# Minibinder mutants against the RimM PRC barrel domain

The target was the PRC barrel domain of ribosome maturation factor RimM from Methylobacillus flagellatus.

Target sequence: EGEYYWSDLIGLQVRNQQEVDFGQVVDVFATGANDVLVVKGDRERLVPFIGQVVLEVDTDGKTMLVDWDPEF

Starting binder sequence: MSKHQIAEKYRDELLRLAFAADLSTRGKRKLVFEFAQGAVFKETKERNDETDTLAAKVITLLYQAYLDEKARLQ

Structure prediction before any mutation:
């Protein structure tokens, strides 16, 4: 469920619930608290891989749904 | 304290640390992220879903400040 290989996350298209497109996951790295997604679109964002932010992951469909404000 | 106030308070220290560090691009991303989380913990004294969301916003602001300064120095 919350256990994905990092290679499974690379390339996923990231959108929020308002269908704003943030680009693709291009890297993942660990911190002391959680894994972090590097999402590259119009700019590069660091998105924490935590349940209140990452709402759905569809590895078959290559999409990820996040609760994230495009201004951040 | 607001996310913008926290970001402003810690911006100069972060930039000094990030540019002094001899790290790869991935290492600099990790440094910025962990520094920002620590800053939010110092200010809130709590770890819960709300402070994790606050930390995510502060991280974004500080990471953008790092990228902007890196671009300015090129």
């Amino acid at each position: 469920e919350g256990e994905y290989y990092w290679s499974d996350l690379i390339g996923l298209q990231v959108r929020n619930q308002q269908e704003v497109d943030f680009g693709q996951v291009v890297d993942v790295f660990a911190t002391g608290a959680n894994d972090v997604l590097v999402v590259k679109g119009d700019r590069e964002r660091l998105v924490p891989f935590i349940g209140q932010v990452v709402l759905e992951v569809d590895t078959d469909g290559k999409t990820m749904l996040v609760d994230w404000d495009p201004e951040f | 304290m607001s996310k913008h106030q926290i970001a402003e308070k810690y911006r100069d220290e972060l930039l000094r640390l990030a540019f002094a560090a001899d790290l790869s691009t991935r290492g600099k991303r990790k440094l910025v992220f962990e520094f920002a989380q620590g800053a939010v913990f110092k200010e809130t004294k709590e770890r819960n879903d709300e402070t994790d969301t606050l930390a995510a916003k502060v991280i974004t602001l500080l990471y953008q400040a790092y990228l902007d300064e890196k671009a300015r120095l090129q």

All structures and outcomes here are computed predictions, not laboratory measurements.

Mutant 1. Binder tyrosine 63, which hydrogen-bonded to target Glu44 and lay against Leu46, was changed to tryptophan in helix 3. The predicted verdict was destabilizing for binding, so the starting design remained the parent. No reliable bound arrangement emerged; the larger ring may have fitted poorly in this parent.

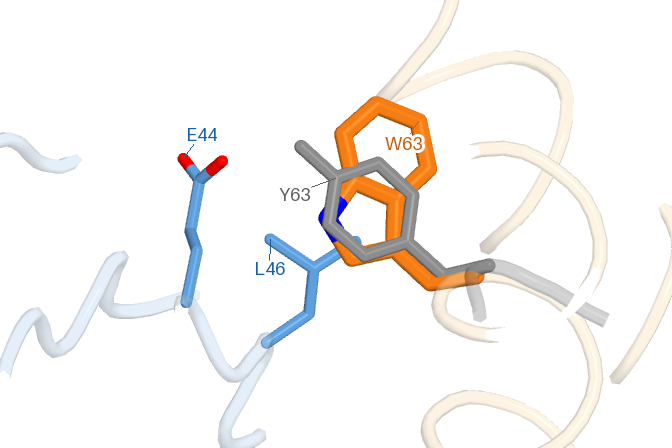
Tyrosine 63 to tryptophan, with the old side chain gray, the new one orange, and target Glu44 and Leu46 blue. Only one of the repeated predictions is pictured each time, with dashes for its possible hydrogen bonds; a bond that most other predictions lack is treated as absent in the text.

Mutant 2. Binder isoleucine 59, in helix 3 against target Leu46, was changed to alanine. Judged against the parent, the edit conferred greatly improved predicted binding and was kept. Ala59 made no consistent contact, but binder Lys30, Glu34 and Gln37 gained hydrogen bonds to the target's Ala30 backbone, Gly32 backbone and Thr31, respectively. Although some packing was lost elsewhere, removing bulk probably let helix 2 settle against this stretch.

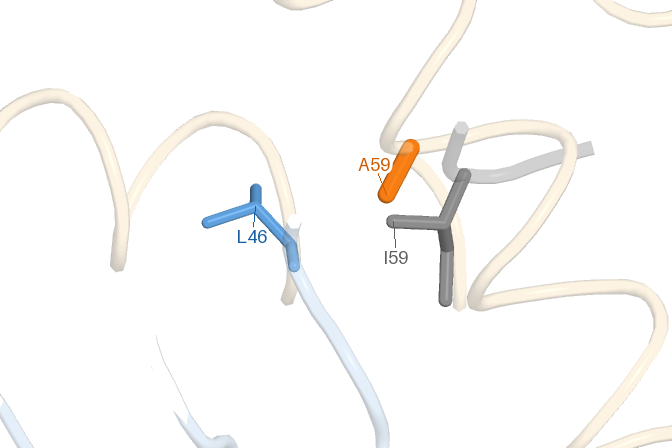
Isoleucine 59 to alanine, beside target Leu46.

Mutant 3. Binder alanine 56, in helix 3 against target Pro48, was changed to tyrosine. Had the edit been adopted, the target would have been held far more weakly, by prediction. The binder could not be placed with confidence, suggesting that there was no room for a ring here.

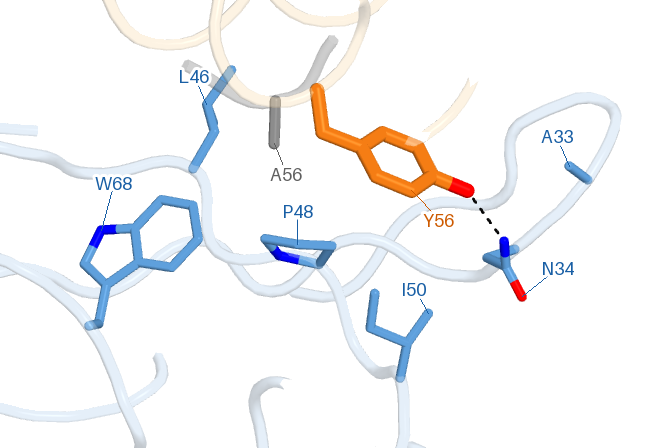
Alanine 56 to tyrosine, near target Leu46, Pro48 and Trp68.

Mutant 4. Two helix 3 edits were combined: aspartate 49 to alanine and alanine 56 to glycine. The old residues touched target Gln52 and Pro48, respectively. The pair was predicted to stabilize binding, and both were carried forward. Ala49 still touched Gln52, while Gly56 only grazed the target. Binder Phe33, Thr53 and Thr60 gained contacts with target Pro48, Val53 and Arg45, respectively, though binder Glu34 lost its hydrogen bond. Smaller residues may have allowed a closer fit, but neither edit was tested alone.

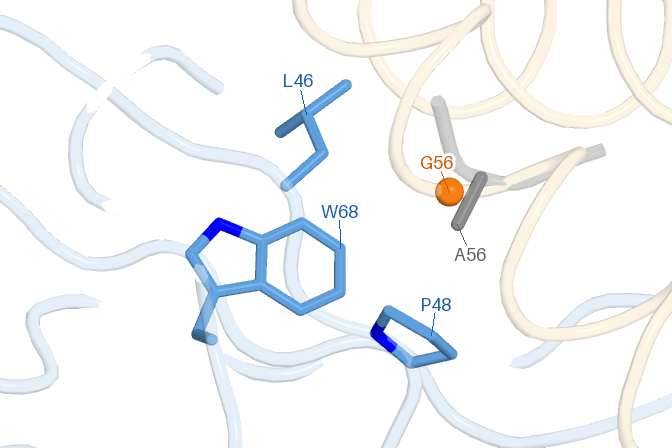
Alanine 56 to glycine, with target Leu46, Pro48 and Trp68.

Mutant 5. Binder glutamine 64, in helix 3 and lightly brushing target Arg43 and Glu44, was changed to arginine. The edit conferred essentially no change in predicted binding and was not kept. Arg64 hydrogen-bonded to the backbone of target Glu71 but also lay against target Arg43, whose like charge may have offset the gain.

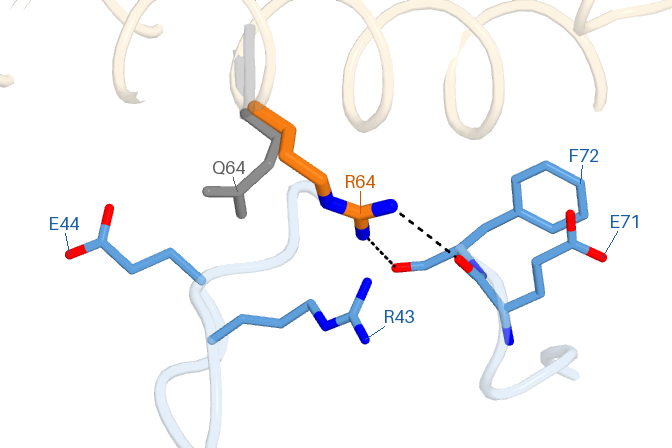
Glutamine 64 to arginine, with target Arg43, Glu44, Glu71 and Phe72.

Mutant 6. Binder arginine 29, in helix 2, was changed to threonine. It had formed a salt bridge with target Glu44 and rested on Phe29, Val38 and Leu46. The mutant was expected to hold the target more weakly and was dropped. Thr29 reached only Phe29 and Leu46, and binder Phe33 lost target Pro48. Arginine's length and charge probably both mattered.

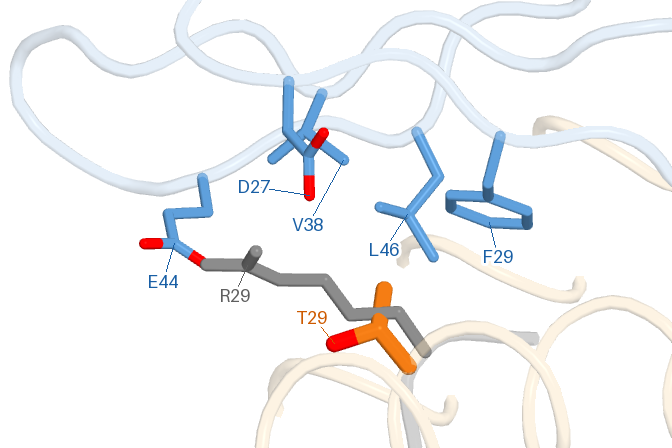
Arginine 29 to threonine, near target Phe29, Val38, Glu44 and Leu46.

Mutant 7. In helix 2, binder arginine 26 was changed to methionine and arginine 29 to tyrosine. The first had paired with target Asp27, the second with target Glu44 while covering the adjacent hydrophobic patch. The computed verdict was strongly destabilizing, and the parent stayed. No dependable complex was obtained, plausibly because neither replacement could form a salt bridge with these acidic strand residues.

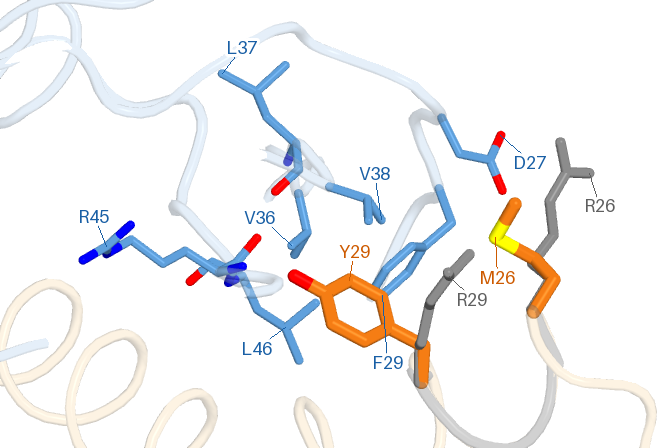
Arginine 26 to methionine and arginine 29 to tyrosine, laid onto the parent's pose near target Asp27, Phe29, Val38 and Leu46.

Mutant 8. Binder threonine 53, in helix 3 against the target's Val53, was changed to valine. Compared with the parent, modelled binding was about the same, and the edit was set aside. The new valine only skimmed target Ile50, Gln52, Val53 and Trp68, and its similar size may explain the tolerance.

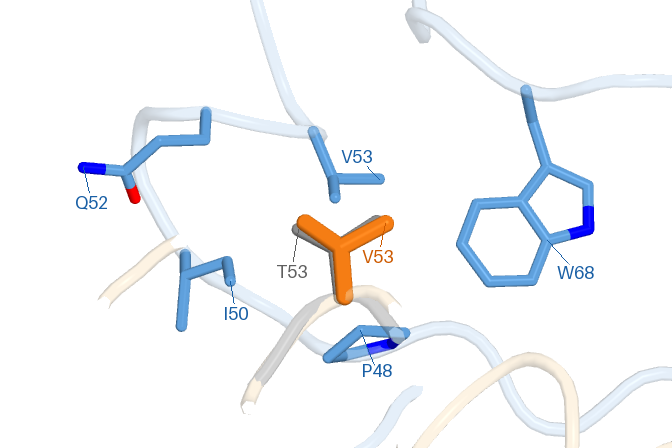
Threonine 53 to valine, near target Ile50, Gln52, Val53 and Trp68.

Mutant 9. Binder phenylalanine 33, in helix 2, was changed to arginine. Its ring had contacted target Phe29, Thr31, Val36, Leu46 and Pro48. The predicted hold on the target was far weaker, and the edit was rejected. The binder's placement became uncertain, probably because a charge was costly to bury in this largely hydrophobic patch.

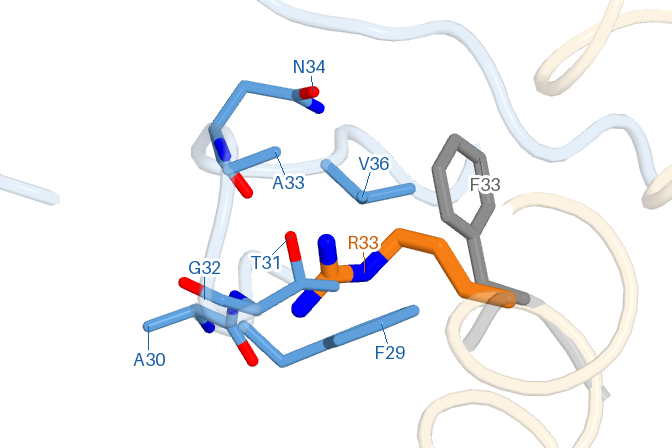
Phenylalanine 33 to arginine, laid onto the parent's pose near target Phe29, Thr31 and Val36.

Mutant 10. Binder arginine 29, the partner of target Glu44, Phe29, Val38 and Leu46, was changed to tyrosine alone. The edit was predicted to be strongly destabilizing and was discarded. Tyr29 kept Phe29 and Leu46 but lost Val38 and the salt bridge, and binder Gln37 lost its hydrogen bond to target Thr31. A rigid, neutral ring apparently could not replace arginine, which could by itself account for mutant 7.

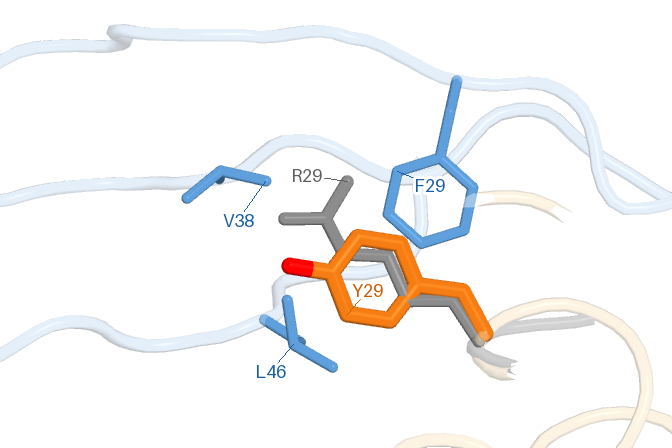
Arginine 29 to tyrosine, with the parent laid onto the new pose beside target Phe29, Val38 and Leu46.

Mutant 11. Binder glutamine 37, in helix 2 and hydrogen-bonded to target Thr31, was changed to tyrosine. Judged against the parent, this conferred no clear change in predicted binding and was not retained. Tyr37 lay on target Ala33, and binder His4 and Ala59 gained contacts, perhaps balancing the hydrogen bonds lost from binder positions 30 and 37.

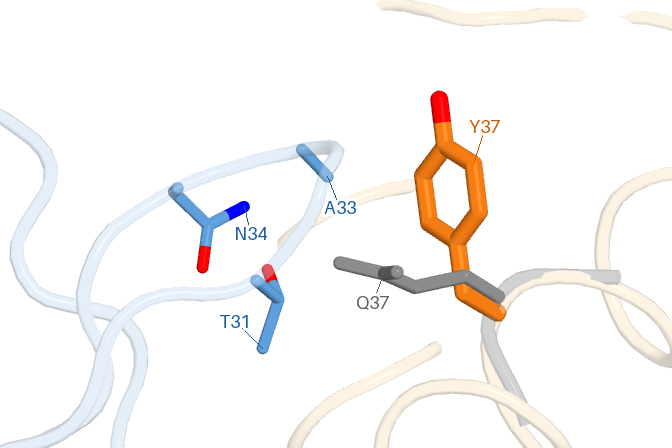
Glutamine 37 to tyrosine, with target Thr31, Ala33 and Asn34.

Mutant 12. Binder arginine 26, salt-bridged to target Asp27, was changed to isoleucine, and lysine 57, in helix 3 against target Trp68 and Phe72, to arginine. The mutant was expected to hold the target far more weakly, so neither edit was adopted. Ile26 touched target Asp27 and Phe29 without pairing charges, while Arg57 kept lysine's contacts. The lost salt bridge was the likelier cause, though the edits were not separated.

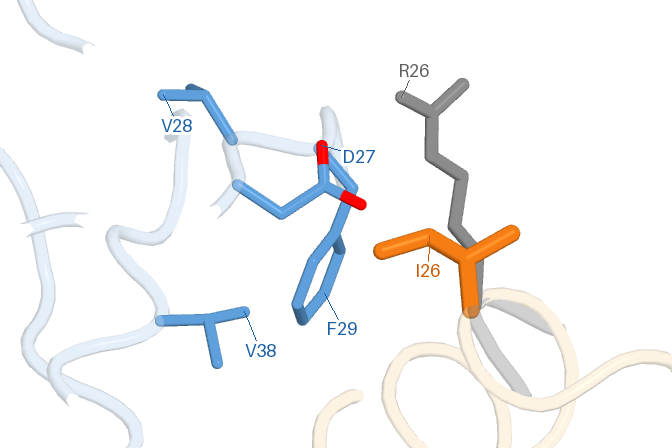
Arginine 26 to isoleucine, with target Asp27, Val28, Phe29 and Val38.

Mutant 13. Binder glutamate 50, in helix 3 and scarcely reaching target Gln52, was changed to asparagine. The predicted verdict was stabilizing, and this mutant became the parent. Asn50 hydrogen-bonded to Gln52, as did the backbone of binder Ala49. The shorter, neutral amide seemed better suited to this target loop.

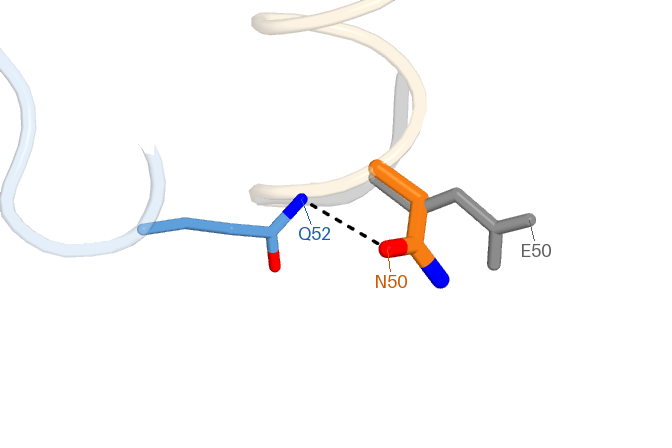
Glutamate 50 to asparagine, beside target Gln52.

Mutant 14. Binder tyrosine 63, resting on target Glu44 and Leu46, was again changed to tryptophan. Against the current parent, the edit left computed binding about level and was not kept. Trp63 hydrogen-bonded to Glu44 and still covered Leu46. The contrast with mutant 1 suggested that the intervening edits had made the larger ring easier to accommodate.

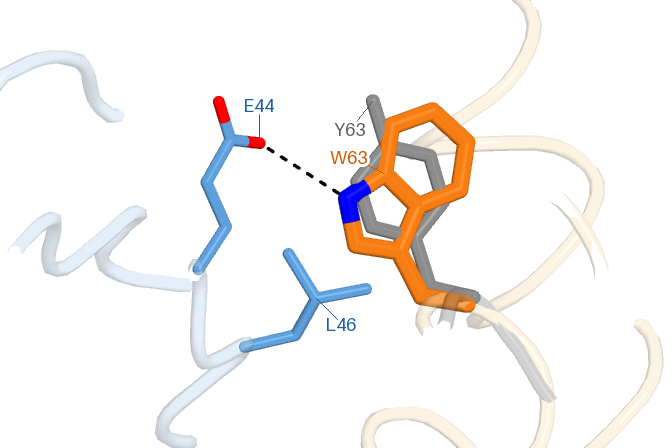
Tyrosine 63 to tryptophan, with target Glu44 and Leu46.

Mutant 15. In helix 3, binder leucine 61 was changed to proline and tyrosine 63 to leucine. The first had touched target Phe72, the second target Glu44 and Leu46. Adopting the pair would have greatly weakened the predicted hold, so the parent stayed. Pro61 made no lasting contact, Leu63 kept only Leu46, and hydrogen bonds to target Thr31 and Gln52 were lost. Proline may have distorted the helix, but the missing ring could also have contributed.

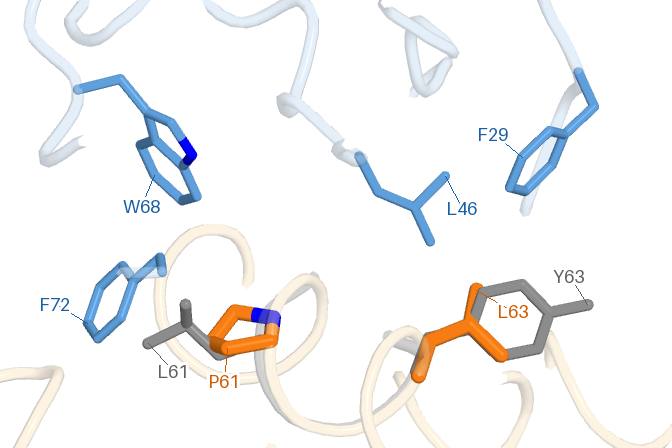
Leucine 61 to proline and tyrosine 63 to leucine, with the parent laid onto the new pose near target Leu46 and Phe72.

Mutant 16. Binder leucine 67, in helix 3 with no regular target contact, was changed to lysine. The modelled verdict was neutral, and the edit was left out. Lys67 formed a salt bridge with target Glu44, perhaps adding little because binder Arg29 already paired with that residue.

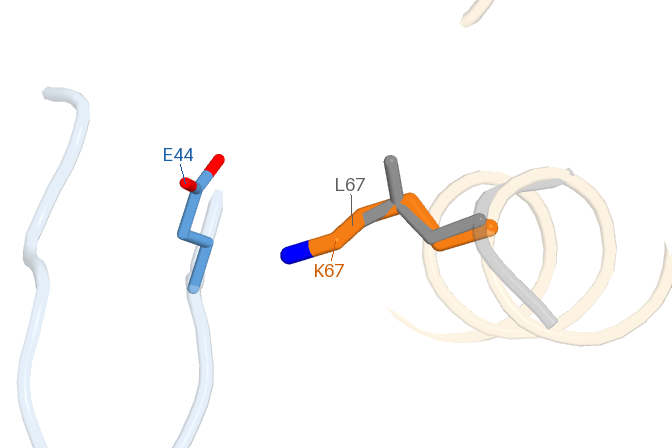
Leucine 67 to lysine, beside target Glu44.

Mutant 17. Binder histidine 4, in helix 1, was changed to isoleucine. It had hydrogen-bonded to target Glu71 and touched both Glu71 and Phe72. Relative to the parent, the edit conferred diminished predicted binding and was dropped. Ile4 only grazed Phe72, so histidine's polar ring probably suited the target's C-terminal end better.

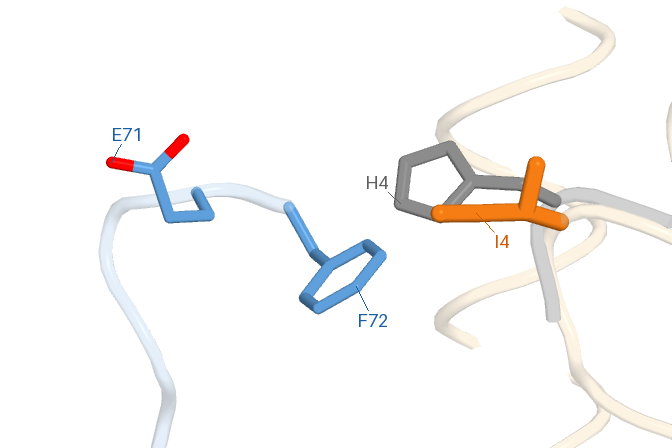
Histidine 4 to isoleucine, with target Glu71 and Phe72.

Mutant 18. Binder lysine 3, in helix 1 against target Phe72, was changed to arginine. The target was predicted to be held about equally tightly, and the parent was retained. Arg3 made the same contact, suggesting that either long, basic side chain could serve.

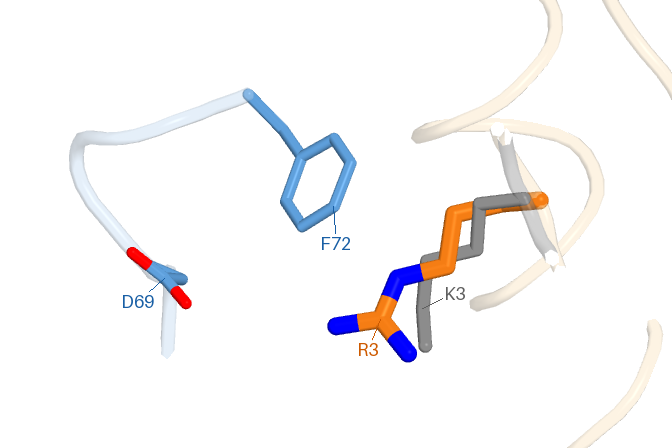
Lysine 3 to arginine, with target Asp69 and Phe72.

Mutant 19. Binder lysine 57, lying against target Trp68 and Phe72, was changed to glutamine. The edit was computed to be neutral for binding and was not adopted. Gln57 kept both contacts, so packing probably mattered more than charge here.

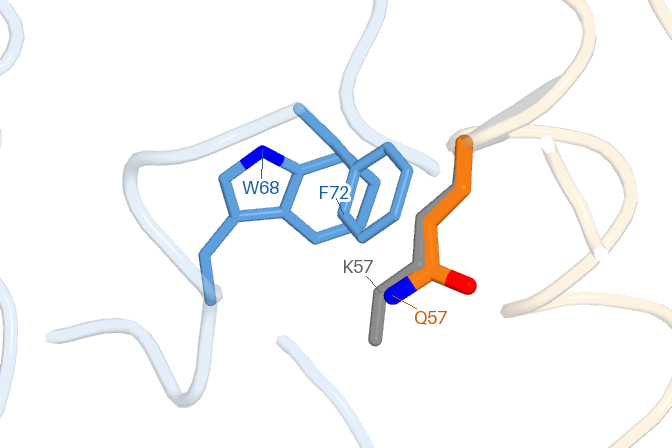
Lysine 57 to glutamine, with target Trp68 and Phe72.

The best design was mutant 13, which carried isoleucine 59 to alanine, aspartate 49 to alanine, alanine 56 to glycine and glutamate 50 to asparagine. Its interface was modelled with confidence, and its predicted binding was far better than that of the start.

Final binder sequence: MSKHQIAEKYRDELLRLAFAADLSTRGKRKLVFEFAQGAVFKETKERNANTDTLAGKVATLLYQAYLDEKARLQ

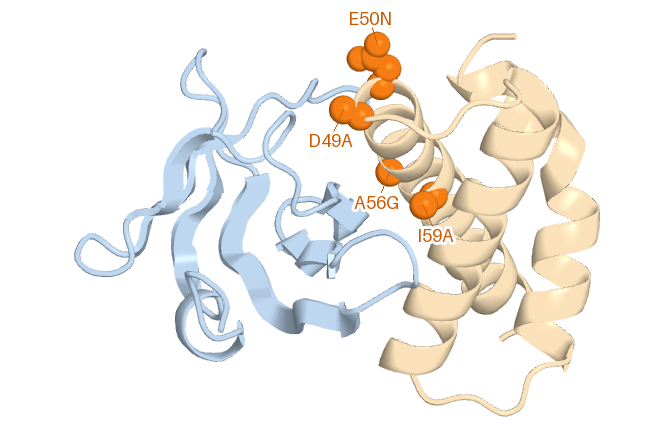
The final complex, with the target pale blue, the binder pale orange and side chains that differ from the start as orange spheres.

The predictions favored a binder with a hydrophobic ring, Phe33, on the target patch formed by Phe29, Val36, Leu46 and Pro48. Beside it they favored long, positive side chains: binder Arg29 for target Glu44 and, less certainly, binder Arg26 for target Asp27. Helix 3 did best with small residues facing the target, most clearly Ala59, with Gly56 and Ala49 supported only as a pair. At the edges, hydrogen bonds from binder Asn50 to target Gln52 and from binder His4 to target Glu71 were preferred.

Binder positions 3, 37, 53, 57, 64 and 67 each tolerated a substitution without gain, and position 63 accepted tryptophan only in the later parent. The predictions argued against bulk at binder positions 56 and 59, arginine at 33, neutral replacements for Arg29, isoleucine at 4 and, tentatively, proline within helix 3.